# A nanobody interface on a Bacteroidota rhodanese domain-containing protein

An aspartate on a short helix stood out in the site on the target, a rhodanese domain-containing protein from Bacteroidota, where it faced a cluster of lysines from the starting nanobody. None of these binders was made or assayed, and all structures and binding outcomes were computed.

Target sequence: MPDIFKNHGIQTHGILSLSPRETCELVKQGAYLIDLRDTDFSDYKAFDVVNVISLPIGVFDEHADKLDPENYYILADSSGLKSRLFAEKLREKGFGHVSSMSGGFVEWERDGMPVRVDVNERLSGSCACQLKPRERGRSEK

Starting nanobody sequence: EVQLVESGGGLVQAGESLRLSCAASGSVSLIVSMGWYRQPPGKQREGVAAITSTGKTKYAESVKGRFAISKANAKNTVYLQMNSLRPEDTAVYYCKVKLIIGKYWGQGTQVTVSS

In silico complex, binder last:
Amino acid sequence: MPDIFKNHGIQTHGILSLSPRETCELVKQGAYLIDLRDTDFSDYKAFDVVNVISLPIGVFDEHADKLDPENYYILADSSGLKSRLFAEKLREKGFGHVSSMSGGFVEWERDGMPVRVDVNERLSGSCACQLKPRERGRSEK
Amino acid sequence: EVQLVESGGGLVQAGESLRLSCAASGSVSLIVSMGWYRQPPGKQREGVAAITSTGKTKYAESVKGRFAISKANAKNTVYLQMNSLRPEDTAVYYCKVKLIIGKYWGQGTQVTVSS
Repeated sequence: MPDIFKNHGIQTHGILSLSPRETCELVKQGAYLIDLRDTDFSDYKAFDVVNVISLPIGVFDEHADKLDPENYYILADSSGLKSRLFAEKLREKGFGHVSSMSGGFVEWERDGMPVRVDVNERLSGSCACQLKPRERGRSEK
Repeated sequence: EVQLVESGGGLVQAGESLRLSCAASGSVSLIVSMGWYRQPPGKQREGVAAITSTGKTKYAESVKGRFAISKANAKNTVYLQMNSLRPEDTAVYYCKVKLIIGKYWGQGTQVTVSS
């Protein structure tokens, strides 16, 4: 496979940074989009493209080693603040074709890239969160 | 394809307990999370509880302290222990399984809590 990242994006700390439009185009050429968002958000509003891998930050280390290191990966989060860090983690594991999407899902949606909405995943209720992380308790009998 | 089968629903009195079970079968790949949602009569579906593949749990505030989610990895099965049930817990309960590729829903099981 030719280097499909060639002539795209901007290098930042050794990680290629791609716009949402570039990401959408490169996924059509066979790249995989790794969605780092919690499933609460990604199940409600999804990147509506092929080759999306759901790999939330909380389970990233458990599943990352099972990815094929020869594939082209573009990592995306909610707002672009953490995706480069996780791209660096893959690079450190020997992945040769890793990039980060700037602006995250927020910019993807603002730029008019394809989005799929699942009304059955709508977060509803009062001001209280629908799902909250359980606090770590003390180990006691 | 993946199929989800819920079981354990029924009619109970307020204050009683039920345990829901959901088994995933078929082409089950790497599981990212499993969870329970419910749809009360005349209302939209809402999240109840979720558990990640590493065992981290989340709960809706309305069920925190009363419901407990757990899983059996070898059986690709998620459970919801529902204690101290209230009439407002009456709903159809749906199992959801998120794989690294794909998301699947069960057909639902009815839970009815009478006062």

Residues were numbered sequentially along each chain, without an antibody scheme. The aspartate, target D43, met binder K96, K98 and K103 in CDR3, with K96 and K103 also reaching target E121. The backbone of binder I100 paired with that of target S54. CDR1 lay against target P56, H63 and K66, while CDR2 reached target D38, D40, E62 and H63. A script chose each mutation and applied it to the best design so far.

## CDR3 and CDR2 around the acidic patch

In trial 1, the predicted grip of the K98→V variant on the target loosened. Binder K98 had formed a salt bridge with target D43, which a short, uncharged valine cannot do. That loss was a plausible cause, although the variant could not be placed reliably on the target. The starting design was kept.

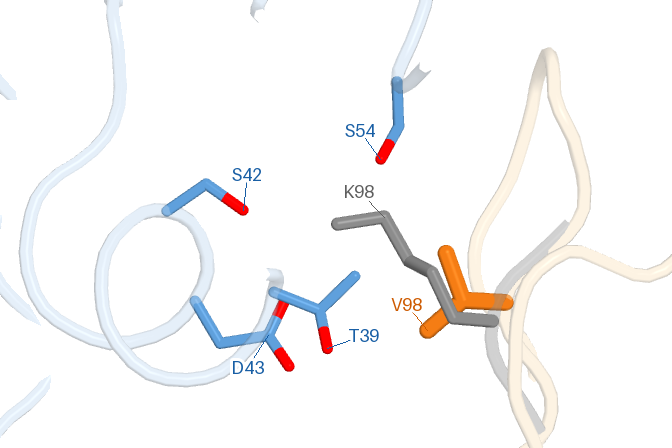
Binder K98→V near target T39, S42, D43 and S54, with the old side chain in gray, the new one in orange and target residues in blue. Each close-up shows one of several predicted models, with close polar atoms joined by dashes; the text counts only contacts that most of the models share.

In trial 2, the Y59→S mutation in CDR2 boosted predicted affinity. The tyrosine had only grazed target Q130, L131 and K132, and the serine made no lasting contact. The gains appeared in CDR1, where binder V32 now rested against target V59 and H63, and binder S33 hydrogen-bonded to target T39. Removing a bulky ring may have let the nanobody settle more closely. Y59→S was carried forward.

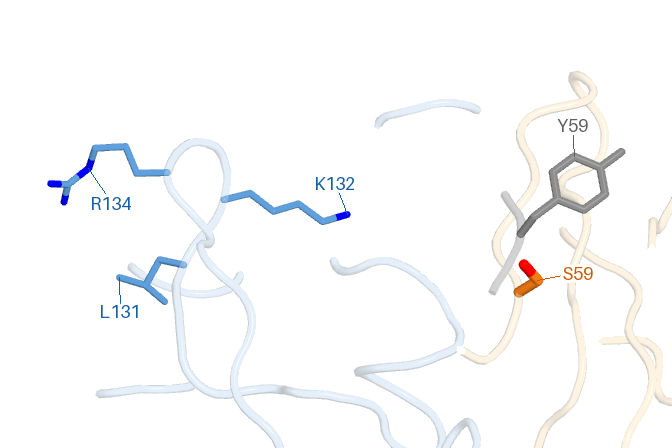
Binder Y59→S beside target L131, K132 and R134.

In trial 3, the K58→H variant was, by the model's reckoning, a weaker binder than the best design so far. This CDR2 lysine had formed salt bridges with target D38 and D40. Histidine, shorter and mostly neutral, hydrogen-bonded to D40 and touched target L123, apparently a poor exchange for charge pairing. The new contacts of binder V32 and S33 also disappeared, and lysine was retained.

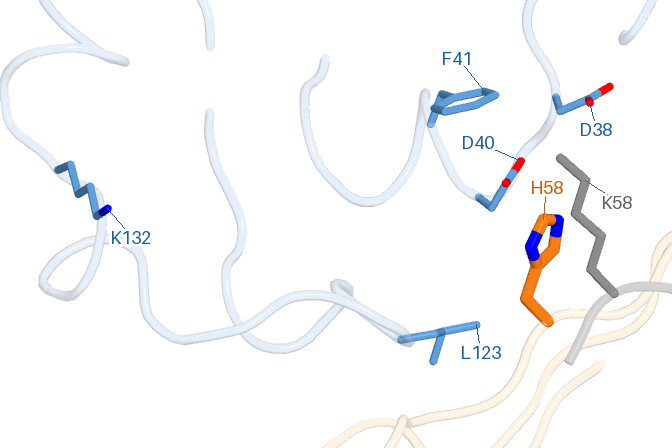
Binder K58→H with target D38, D40, F41, L123 and K132.

## CDR3 along the target strand and neighbouring helices

In trial 4, I100→L was predicted to bind more strongly than the best design so far. Both residues kept the backbone hydrogen bond to target S54 and lay against target I53 and H63, but leucine traded contact with target K66 for contact with target L55. Branching one carbon farther from the backbone probably gave a better fit to this largely nonpolar patch. I100→L was carried forward alongside Y59→S.

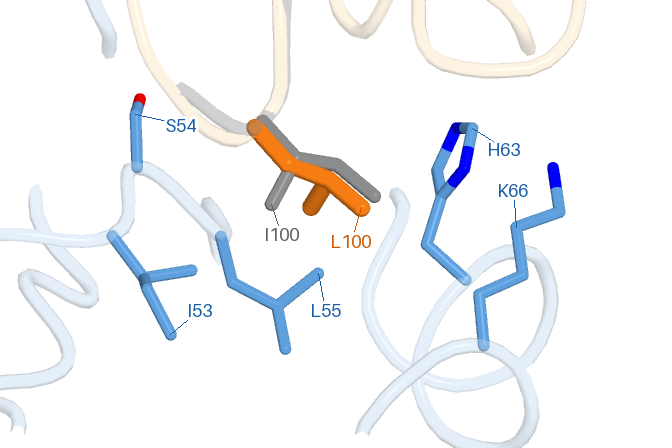
Binder I100→L among target I53, S54, L55, H63 and K66.

In trial 5, the modelled grip of the K103→R variant loosened sharply. The lysine had formed a salt bridge with target E121, whereas the arginine sat near the like-charged target R116. Binder K98 gained a hydrogen bond to target S42, but binder S33 lost its bond to target T39, and framework residue E46 of the binder parted from target S124. A positive charge seemed useful here only if suitably placed, and lysine stayed.

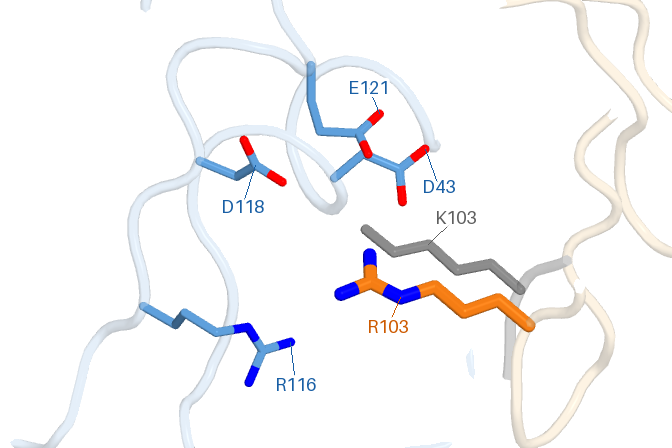
Binder K103→R near target D43, R116, D118 and E121.

In trial 6, the L100→F mutation severely compromised predicted affinity. Phenylalanine kept the leucine's contacts and extended to target K66 and L67. Despite added packing by binder L30 and W105, binder I31 lost its backbone hydrogen bond to target H63, and binder V32 left target V59 and H63. The larger ring may have crowded CDR1 out of the surface the loops shared. Leucine was kept.

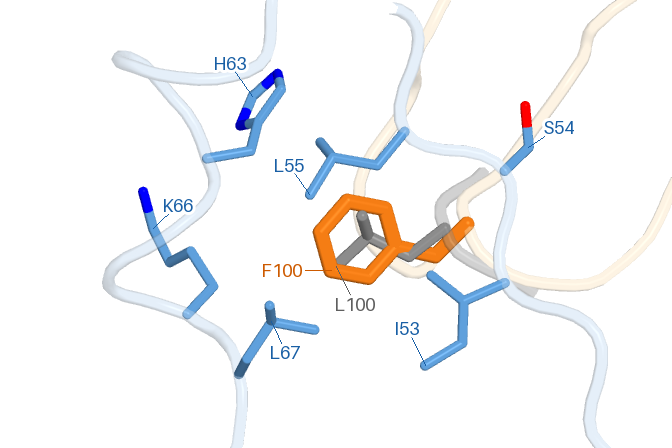
Binder L100→F among target I53, S54, L55, H63, K66 and L67.

In trial 7, the model rated the K98→E variant a far weaker binder than the best design so far. The lysine had lain against target T39 and S54 while pairing with target D43. No dependable arrangement emerged for the variant, so repulsion between glutamate and D43 remained an inference from chemistry. The mutation was discarded.

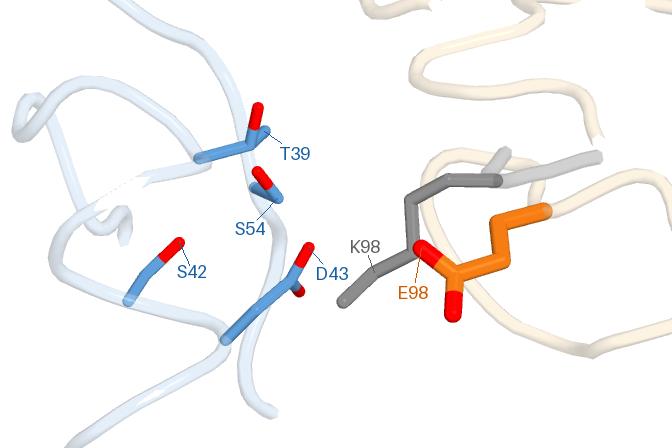
Binder K98→E near target T39, S42, D43 and S54.

In trial 8, L100→R turned the best design so far into a much weaker predicted binder. Arginine preserved the backbone bond to target S54, still touched target L55 and hydrogen-bonded to target H63. However, it left target I53 and brought its charge close to target K66, which lost its hydrogen bond with the backbone of binder S29. Repulsion and poorer nonpolar packing probably both contributed, and leucine remained.

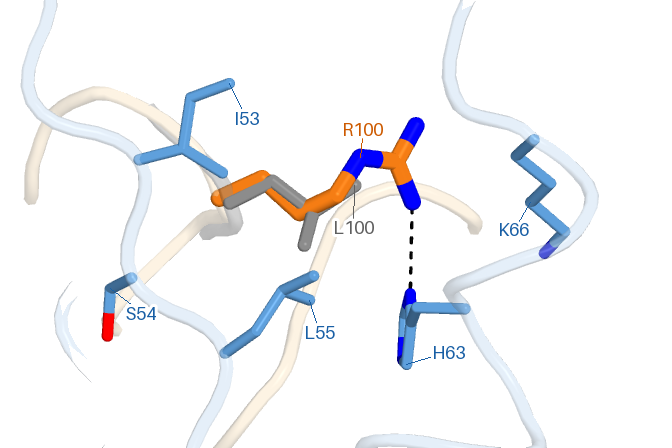
Binder L100→R with target I53, S54, L55, H63 and K66.

## CDR2 between the acidic surfaces

In trial 9, the computed grip of the S53→R variant loosened greatly. The binder's small serine had hydrogen-bonded to target E62 and H63. Arginine might in principle pair with that glutamate, but it may have been too long for a space that suited a hydroxyl. The modelled complex was too uncertain to settle the question, and serine was retained.

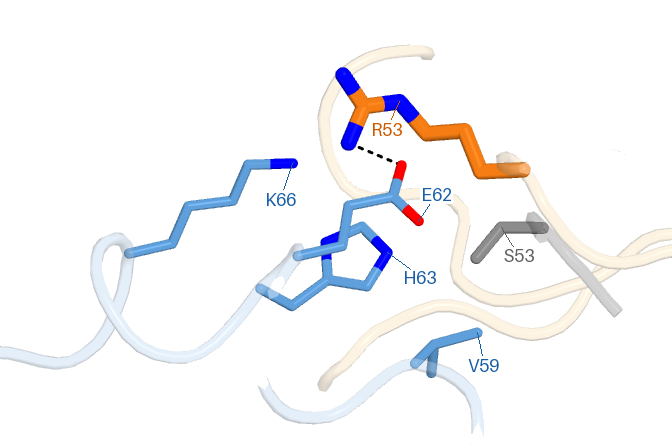
Binder S53→R beside target V59, E62, H63 and K66.

In trial 10, the K58→H mutation, now in the design carrying I100→L, greatly compromised predicted affinity. The salt bridges to target D38 and D40 again vanished, and this time histidine merely rested against D40. An added contact between binder L100 and target K66 did not compensate. Both trials at this position suggested that the aspartates favored a long, charged partner, and lysine stayed.

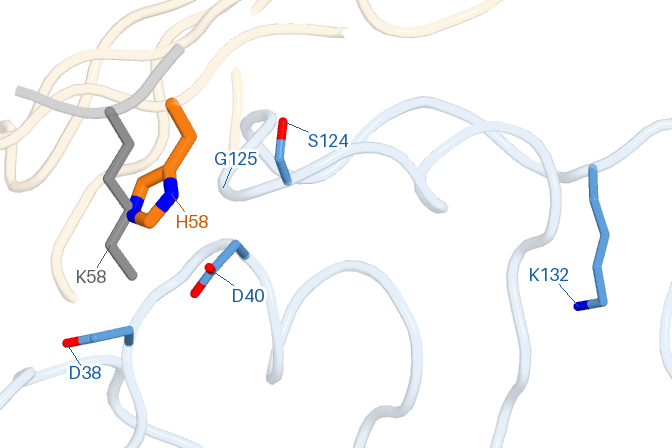
Binder K58→H with target D38, D40, S124, G125 and K132.

In trial 11, the T52→W variant was, by the model's reckoning, a far weaker binder than the best design so far. Threonine had only brushed target V59, whereas tryptophan lay against target D38 and hydrogen-bonded to target T39. Binder L30, Y37 and K98 also gained contacts, but binder I31 and V32 lost their hold on target H63, and V32 also left target V59. As with L100→F, a large ring appeared to win contacts at the expense of this part of CDR1. The mutation was dropped.

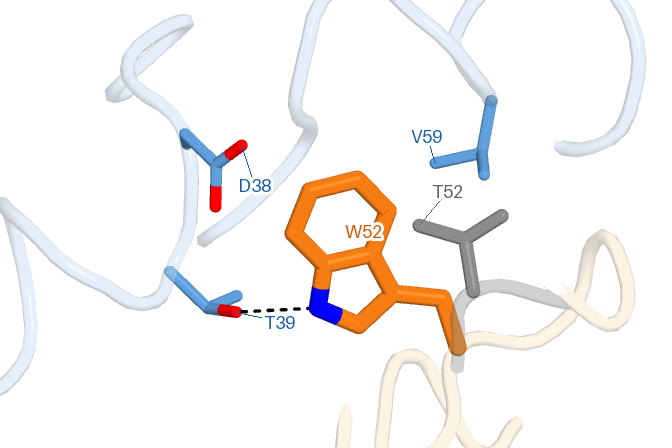
Binder T52→W near target D38, T39 and V59.

## The CDR loops across the central face

In trial 12, K98→L was predicted to bind far more weakly than the best design so far. Leucine offered a hydrocarbon surface like that of the lysine stem, which had touched target T39 and S54, but no charge for target D43. Its contacts could not be assigned with confidence. Together with valine and glutamate, it pointed to a need for the lysine's charge and reach, and binder K98 was kept.

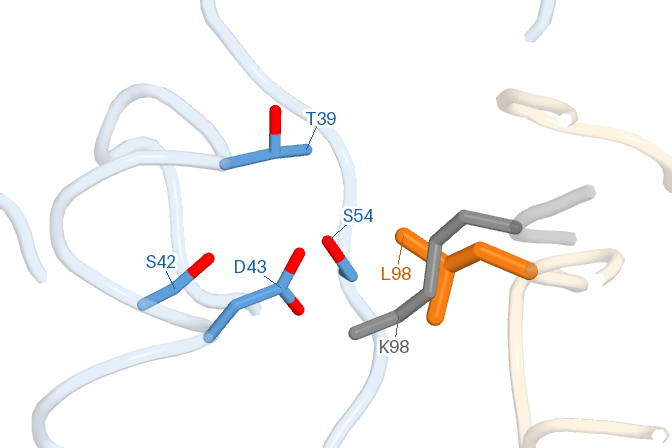
Binder K98→L near target T39, S42, D43 and S54.

In trial 13, the predicted grip of the V32→I variant neither tightened nor loosened appreciably. Isoleucine kept this CDR1 valine's contacts with target P56, V59 and H63 and added target T39 and S54. Binder S33, however, lost its hydrogen bond to T39, so the gain and loss may have cancelled. Valine stayed in place.

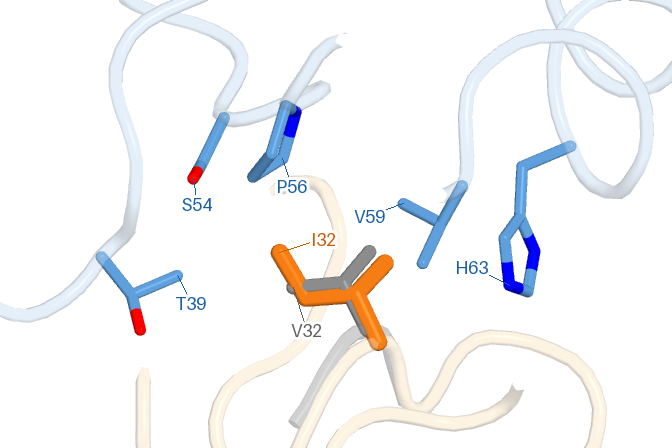
Binder V32→I among target T39, S54, P56, V59 and H63.

In trial 14, the K103→S mutation heavily compromised computed affinity. Serine had neither the length nor the charge to replace the lysine's salt bridge with target E121, and the variant yielded no trustworthy binding geometry. Since arginine had also missed that pairing, its loss was the simplest explanation for both results. Lysine was retained.

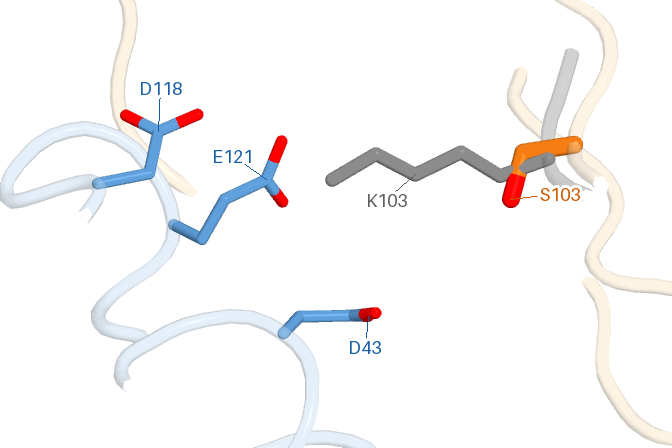
Binder K103→S beside target D43, D118 and E121.

In trial 15, the model judged the L100→T variant a much weaker binder than the best design so far. Threonine held the backbone bond to target S54 and still touched target H63, but no longer reached target I53 or L55. In the binder framework, E46 and G47 also lost their hydrogen bonds to target S124. A small, polar side chain probably covered too little of the nonpolar patch, and leucine was kept.

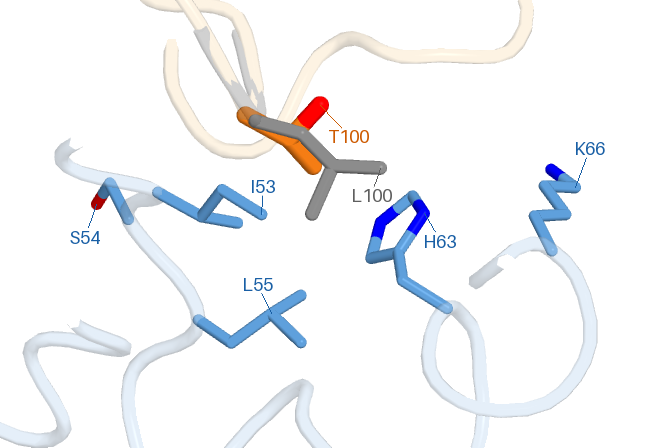
Binder L100→T with target I53, S54, L55, H63 and K66.

In trial 16, T54→A made the best design so far a stronger predicted binder. This CDR2 threonine had pressed against target V59, while alanine only skimmed target G58, V59 and E62. Elsewhere, binder L100 gained contact with target K66. Trimming the side chain may have eased the fit, although the contacts did not clearly explain the gain. T54→A was carried forward.

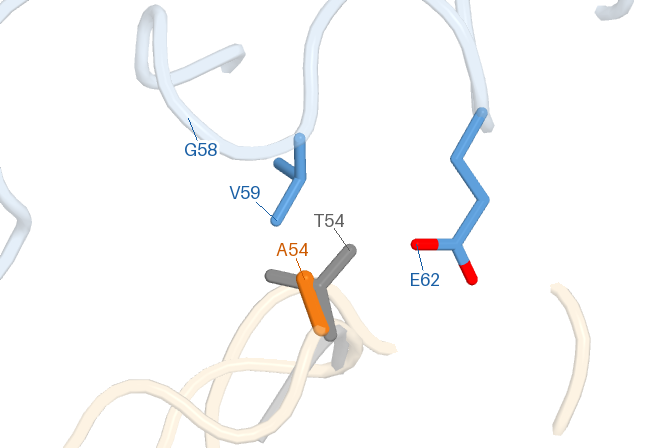
Binder T54→A beside target G58, V59 and E62.

## The whole interface

The best design overall combined T54→A, Y59→S and I100→L. It was predicted to bind far better than the starting nanobody, and its interface was modelled with confidence.

Final nanobody sequence: EVQLVESGGGLVQAGESLRLSCAASGSVSLIVSMGWYRQPPGKQREGVAAITSAGKTKSAESVKGRFAISKANAKNTVYLQMNSLRPEDTAVYYCKVKLLIGKYWGQGTQVTVSS

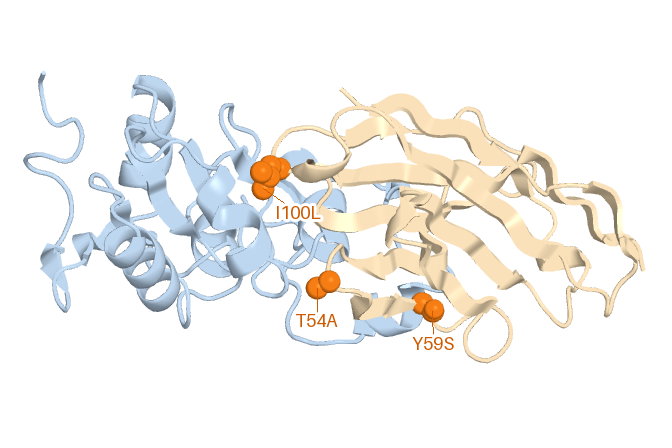
The final complex, with the target in pale blue, the binder in pale orange and the side chains changed by T54→A, Y59→S and I100→L as orange spheres.

The predictions favored lysines opposite the target's carboxylates: binder K58 at target D38 and D40, binder K98 at target D43, and binder K103 at target D43 and E121. Every replacement tried at these positions lowered predicted affinity, including arginine at 103. Binder K96 shared the partners of K103, and the binder framework met target N120 through S124, but these binder residues were not varied.

On the patch formed by target I53, L55 and H63, the predictions favored a medium-sized aliphatic side chain at binder position 100, with leucine ahead of isoleucine. The aromatic, charged and small polar replacements all fared much worse despite keeping the backbone bond to target S54. Nearby, binder position 32 accepted valine or isoleucine about equally.

Apart from K58, the favored residues at the tested CDR2 positions were small: threonine at 52, a hydrogen-bonding serine at 53, alanine at 54 and serine at 59. The changes to avoid, by these predictions, were removing the paired lysines, placing positive charge beside target K66 or R116, and adding bulk that cost binder I31 and V32 their contacts with target H63.